# Point mutations in a minibinder against a bacterial pyrophosphokinase

The starting design was an 80-residue helical minibinder directed at 2-amino-4-hydroxy-6-hydroxymethyldihydropteridine pyrophosphokinase from Rhodospirillales. All structures were predicted, and the binding outcomes were computed from their interfaces rather than measured.

Target sequence: MAVGGDIFIGIGANLPAVGYQDAYQTCLAAIQIITQKSHLRLINCSPWYATAPVPAADQPWFVNAVLSVATESTPAALLQELHAVEDLFGRRRQKRNEARVLDLDLLDFQGALSDCKNAAAVHPILPHPRLHERAFVLYPLRDLSPHWQHPRSGRAIAALIADLSSDQLITAYQP

Starting design: SDLEIPLERVRRIFRRAQRKAKAKPKRAMQLFSPVSSKHKGSVGKSELLRTLRNLKAGLADKHKGFKKLVQVAIDLVEAL

The predicted pose of the binder on its target:
Amino acid sequence: MAVGGDIFIGIGANLPAVGYQDAYQTCLAAIQIITQKSHLRLINCSPWYATAPVPAADQPWFVNAVLSVATESTPAALLQELHAVEDLFGRRRQKRNEARVLDLDLLDFQGALSDCKNAAAVHPILPHPRLHERAFVLYPLRDLSPHWQHPRSGRAIAALIADLSSDQLITAYQP
Amino acid sequence: SDLEIPLERVRRIFRRAQRKAKAKPKRAMQLFSPVSSKHKGSVGKSELLRTLRNLKAGLADKHKGFKKLVQVAIDLVEAL
Repeated sequence: MAVGGDIFIGIGANLPAVGYQDAYQTCLAAIQIITQKSHLRLINCSPWYATAPVPAADQPWFVNAVLSVATESTPAALLQELHAVEDLFGRRRQKRNEARVLDLDLLDFQGALSDCKNAAAVHPILPHPRLHERAFVLYPLRDLSPHWQHPRSGRAIAALIADLSSDQLITAYQP
Repeated sequence: SDLEIPLERVRRIFRRAQRKAKAKPKRAMQLFSPVSSKHKGSVGKSELLRTLRNLKAGLADKHKGFKKLVQVAIDLVEAL
């Protein structure tokens, strides 16, 4: 059944990409690239948040937002485009490992549910399997879509936020 | 005119605030780390207060305990 809901993408970074002043400017550059390269139309961008890494580490805090977009692409094609954008911004060393500078997550594609029989790695799992547990998703998503309901459980976003663990530190981002 | 505070002193203030508020040390360190890592060497008192007040105001409502912790830190910095 076709439902005329929005498509939501999570965006975040905690390190500046090479050539960028900070993680926020990195995210802004990624948004520009997404809308130019992938025939995505940006409908709206949430307010930004600063969020602590979990578990606590020698990593900077993240900046996070949620985007609403429109596209004629399939969920699989969109996910591949998002991964390609992530790859453009590269990786940076953090202690003993390298970490991706930019995270782009396909959160919800017009309320679509992935088929359990086709939960193979070749297609996106929809909605994102962890979105209901993540403060850095739910707070900006609420700002874009305050009446949003989880497509699988039917739960209102306010109820999901109320269930969040208090150990996910989140604050409004002040540039 | 504005007092410059060495970062070692800032970190001691945050540890004192953590103890006064009876907050868990790892959680307090995590909360204050963006403030501590933002500066090199020292920070002006006015800028530190502005940063801490912004942190308190922006914390989600469910972080009431952390808002109290930040307020204790503000009070300690104001007393400098």

Helix 2 of the binder lay across the target loops bearing Ala52, Pro53, Ala56 and Trp61, and reached Asp167 and Leu169. The end of helix 3 and the following loop ran along the target strand from Ile170 to Ala172, forming backbone hydrogen bonds, while helix 4 touched target Leu169. Each trial was compared with the best design so far, called the working design.

## Trial 1: H63I

H63I was predicted to impair binding. His63, in the binder loop, had hydrogen-bonded to the backbone of target Gln168 and Ile170 and packed against Leu169. The variant could not be placed confidently, perhaps because isoleucine offers no polar side-chain atoms to those backbone groups.

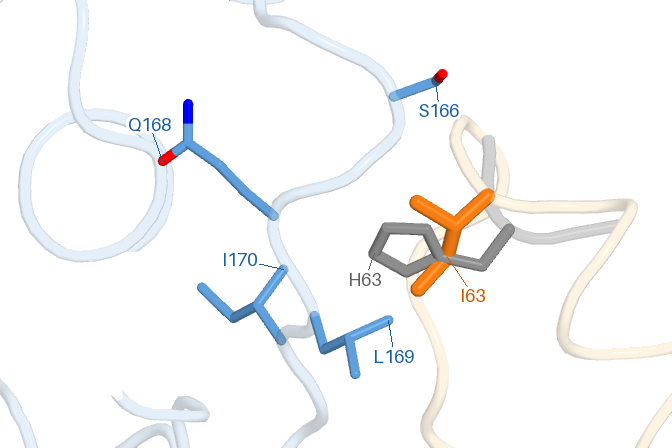
H63I beside target Ser166, Gln168, Leu169 and Ile170, with the old side chain gray, the new one orange and target residues blue. Throughout, dashed lines are the polar contacts of just the one model drawn; the text counts only contacts that most of the models share.

## Trial 2: K62S

Computed binding went down with K62S. Lys62, in the same loop, had donated hydrogen bonds to the backbone of target Ile161 and Leu164. No reliable binding mode emerged with serine, which was probably too short to reach them.

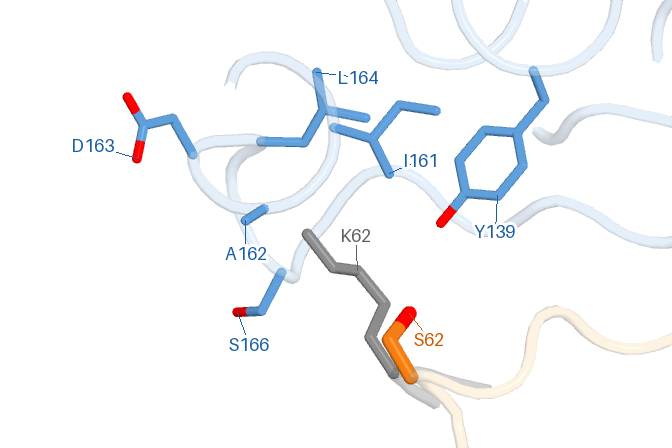
K62S with target Tyr139, Ile161 to Leu164, and Ser166.

## Trial 3: L76I

L76I left predicted binding essentially unchanged. Neither isomer made a consistent target contact from this position in helix 4, and leucine was retained.

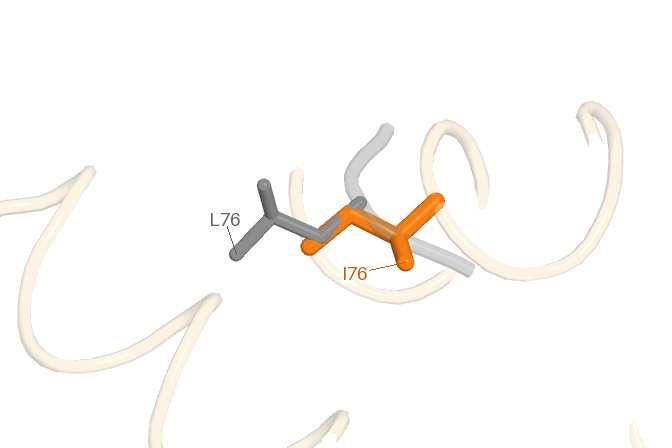
L76I, with no target residue close enough to be drawn.

## Trial 4: L59I

L59I was computed to be unfavorable. Binder Leu59 had packed against target Thr171 and hydrogen-bonded to it through its own backbone. The variant's placement was uncertain. Isoleucine branches closer to the main chain than leucine, which may have disturbed the loop's fit along the strand.

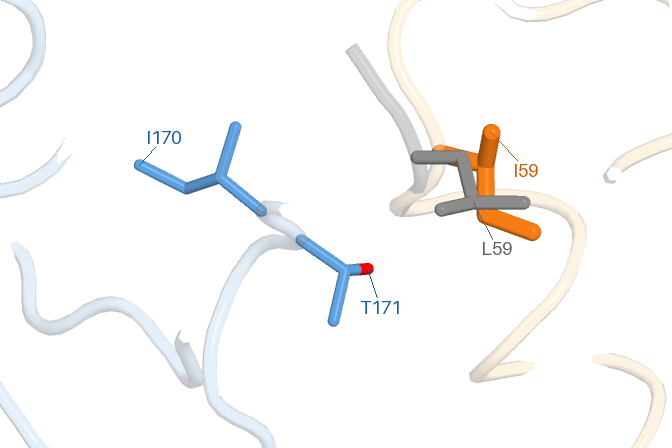
L59I with target Ile170 and Thr171.

## Trial 5: L55M

With L55M, predicted binding stayed about the same. Leu55 in helix 3 had packed against target Thr171, whereas methionine only grazed it, suggesting that this side-chain contact contributed little. The mutation was not kept.

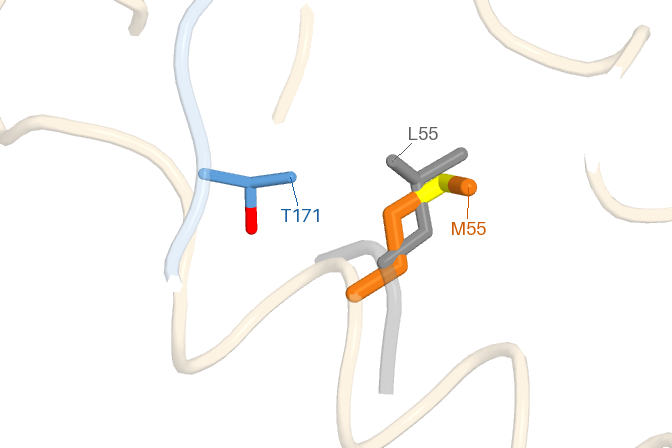
L55M with target Thr171.

## Trial 6: L31Y

The modelled interface deteriorated with L31Y. Leu31 in helix 2 had made a nonpolar contact with target Leu169. Tyrosine gave no dependable pose, possibly because its larger, rigid ring could not be accommodated there.

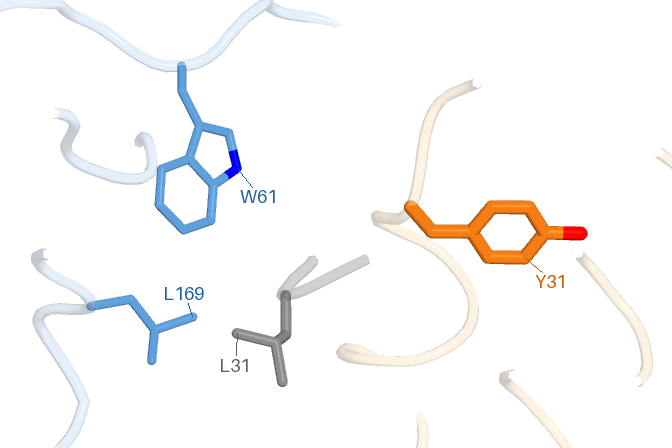
L31Y laid onto the earlier design's pose, with target Trp61 and Leu169.

## Trial 7: F66L

F66L reduced predicted binding. Phe66 in helix 4 had rested on target Leu169, and the variant had no well-defined position on the target. Leucine is also hydrophobic, so the size or flat shape of the ring probably mattered.

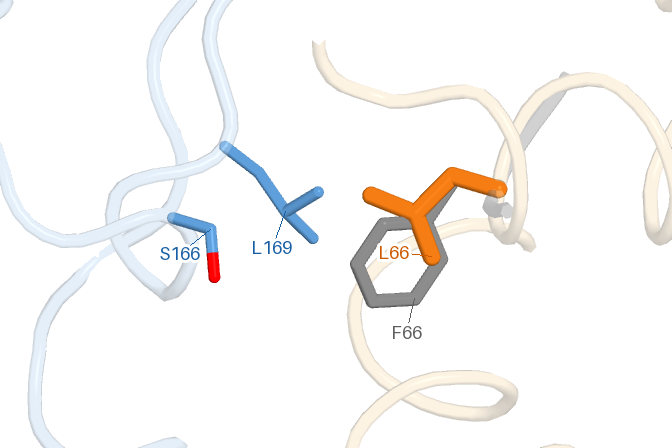
F66L laid onto the earlier design's pose, with target Ser166 and Leu169.

## Trial 8: F66R

F66R was predicted to impair binding. The ring that had covered target Leu169 gave way to a flexible, charged side chain, and the complex was not confidently modelled. Although target Asp167 lay nearby, arginine was evidently a poor substitute for the nonpolar ring.

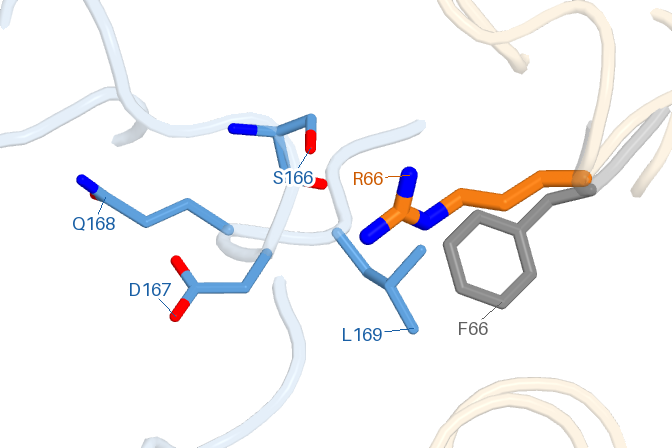
F66R laid onto the earlier design's pose, with target Ser166 to Leu169.

## Trial 9: Q30L

Q30L was predicted to improve binding greatly, and the variant became the working design. Gln30 in helix 2 had packed against target Ala52, Ala56 and Leu169 and hydrogen-bonded to the Pro53 backbone. Leucine gave up that bond and the Leu169 contact, packing instead against Ala52, Pro53 and Ala56. The hydrogen bond from its own backbone to target Trp61 persisted.

Elsewhere, binder Lys24 and Arg27 formed salt bridges with target Asp167, and binder Lys26 met target Ala56, while binder Leu31 lost contact with target Leu169. The alanine and proline patch probably suited a hydrocarbon better than an amide, and the new ion pairs may have added to the gain.

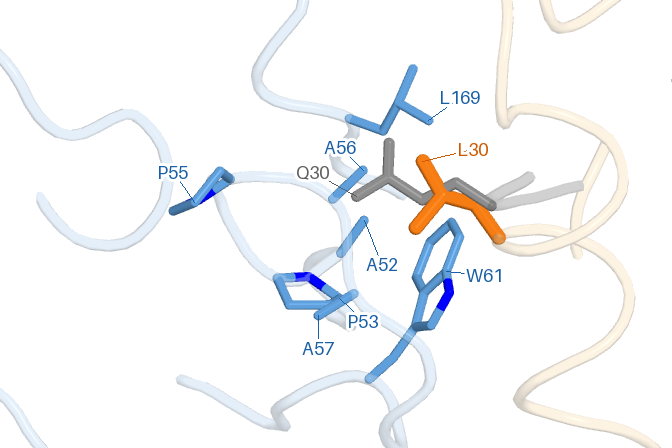
Q30L with target Ala52, Pro53, Pro55, Ala56, Ala57, Trp61 and Leu169.

## Trial 10: S37A

Computed binding went down sharply with S37A. Ser37 in helix 2 had only brushed target Pro60, whereas alanine packed against it. Binder Arg27 also gained contact with target Leu169, and binder Leu55 with target Trp61 and Thr171. These added contacts did not explain the decline.

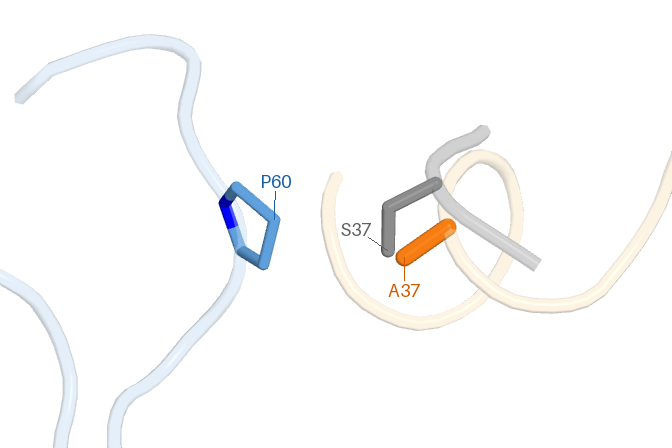
S37A with target Pro60.

## Trial 11: R27N

R27N was computed to be strongly unfavorable. Arg27 in helix 2 had formed a salt bridge with target Asp167, but the shorter, neutral asparagine made no lasting contact. Binder Lys24 lost its bridge to Asp167 too, and binder His63 stopped packing against target Ser166. Binder Leu55 gained contact with target Thr171, which apparently could not offset the loss of both ion pairs.

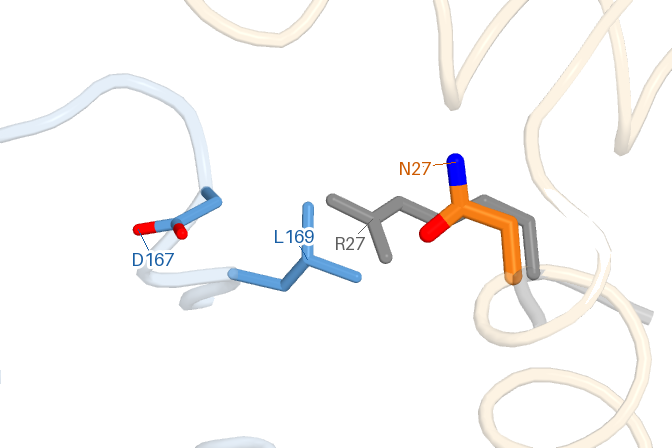
R27N with target Asp167 and Leu169.

## Trial 12: F66Y

Predicted binding was greatly reduced by F66Y. In the working design, binder Phe66 packed against both Trp61 and Leu169 of the target. Adding a hydroxyl left the pose unresolved, suggesting little room for a polar extension between these hydrophobic residues.

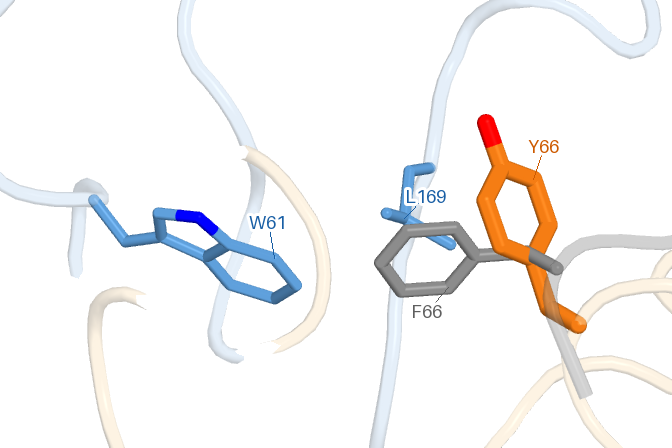
F66Y with target Trp61 and Leu169.

## Trial 13: F66W

The modelled interface deteriorated markedly with F66W. An indole replaced the phenyl ring against target Trp61 and Leu169, and no trustworthy arrangement was obtained. With leucine, arginine and tyrosine also disfavored, the site appeared to select for phenylalanine's particular size and nonpolar shape.

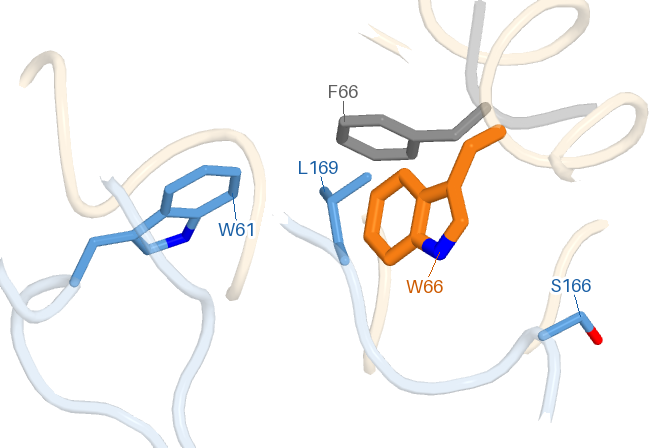
F66W with target Trp61, Ser166 and Leu169.

## Trial 14: K62R

K62R lowered computed binding. Like lysine, arginine hydrogen-bonded to the backbone of target Ile161 and Leu164, and it also packed against Leu164. However, neighboring binder His63 lost its packing against target Ser166. The broader guanidinium group may have shifted the loop, so preserving charge and hydrogen-bond partners did not seem sufficient.

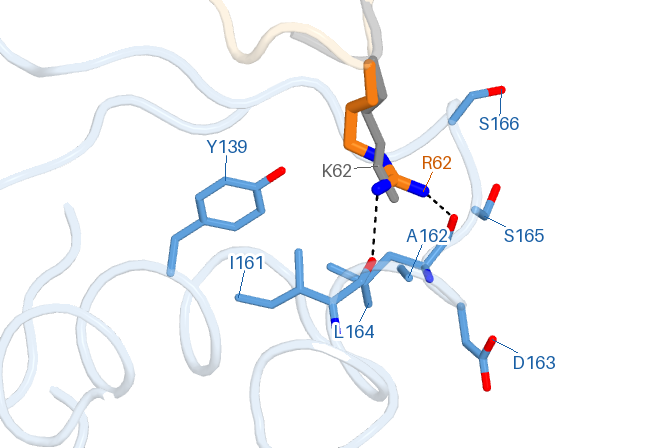
K62R with target Tyr139 and Ile161 to Ser166.

## Trial 15: M29H

M29H was predicted to impair binding severely. Met29 in helix 2 had lain along target Ala56, Ala57 and Asp58, and the variant could not be positioned with confidence. A flexible, nonpolar chain probably followed this loop better than a shorter, polar ring.

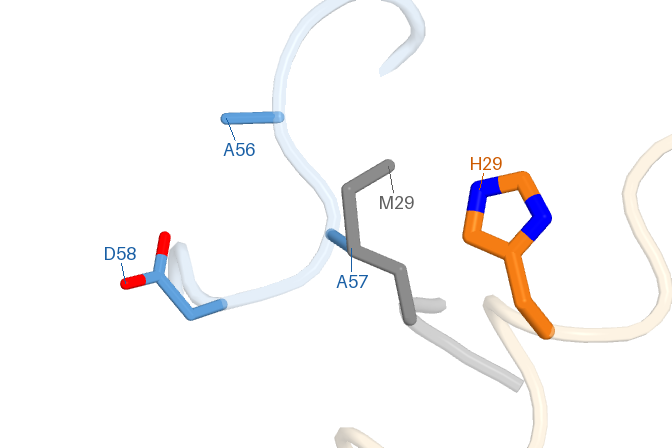
M29H with target Ala56, Ala57 and Asp58.

## Trial 16: P34F

Computed binding went up with P34F, which was carried forward alongside Q30L. Both proline and phenylalanine packed against target Trp61 from helix 2. Binder Ser33 exchanged a hydrogen bond to the backbone of target Gln59 for one to Asp58, and binder Leu55 regained its packing against target Thr171. The aromatic ring may have covered the tryptophan better, and removing proline, which lacks a backbone NH, may have eased the helix geometry.

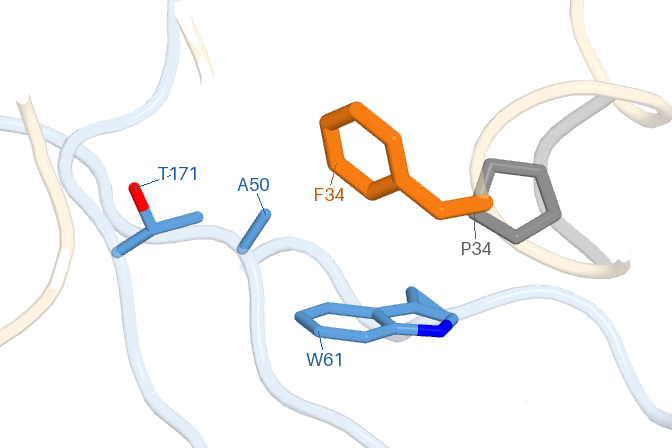
P34F with target Ala50, Trp61 and Thr171.

## Trial 17: K62F

K62F was computed to be unfavorable. Binder Lys62 now hydrogen-bonded to the backbone of target Ile161, Ala162 and Leu164. Phenylalanine could make none of these bonds and packed against target Tyr139 and Ser166 instead. Backbone hydrogen bonds from binder Leu55, Gly58 and Ala60 to target Thr171, Ala172 and Ile170, respectively, also disappeared. Together with the serine and arginine results, this suggested that lysine's reach and compact charged tip helped seat the whole loop.

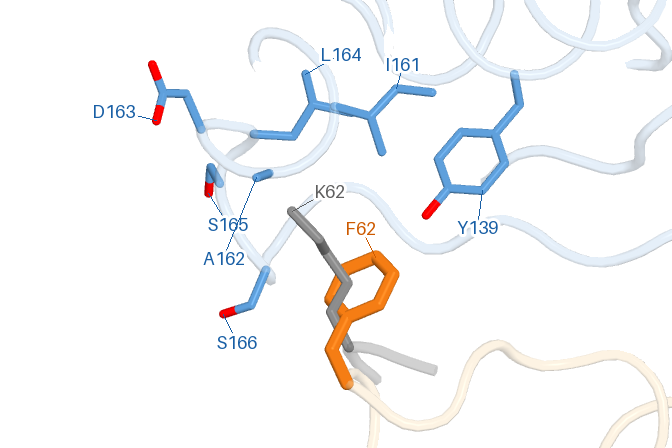
K62F with target Tyr139 and Ile161 to Ser166.

## Final design and target preferences

The best design overall carried Q30L+P34F. Its interface was confidently modelled, and its predicted binding was far better than that of the starting design.

Final design: SDLEIPLERVRRIFRRAQRKAKAKPKRAMLLFSFVSSKHKGSVGKSELLRTLRNLKAGLADKHKGFKKLVQVAIDLVEAL

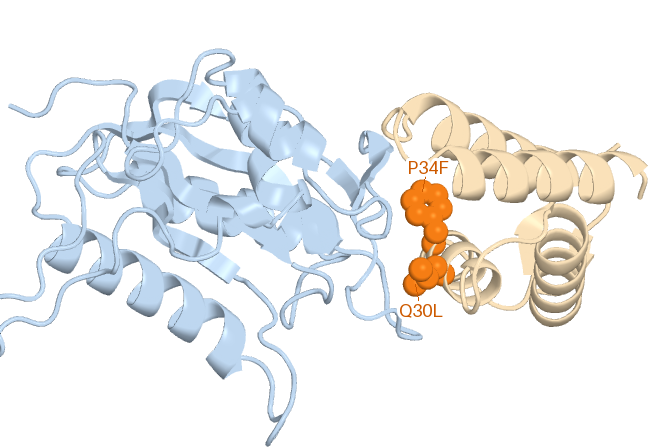
The final complex, with the target pale blue, the binder pale orange and the side chains that differ from the start as orange spheres.

The predictions favored a nonpolar face on helix 2: binder Leu30 against target Ala52, Pro53 and Ala56, Met29 along the adjoining loop, and Phe34 on target Trp61. Against target Trp61 and Leu169, phenylalanine at binder position 66 was preferred to every smaller, larger or charged replacement tried.

On the polar side, they favored a long, basic side chain at binder position 27, paired with target Asp167 alongside binder Lys24. Binder Lys62 and His63 supplied hydrogen bonds to the target backbone, next to the main-chain pairing of binder Gly58 and Ala60 with the Ile170 to Ala172 strand. Binder positions 55 and 76 tolerated the conservative changes tried, without computed benefit.

The predictions argued against exchanging the polar side chains at binder positions 62 and 63 for hydrophobic ones, or placing tyrosine at 31 or histidine at 29. Even the mild changes L59I, K62R and S37A were disfavored, so neither chemical similarity nor an added contact ensured better predicted binding.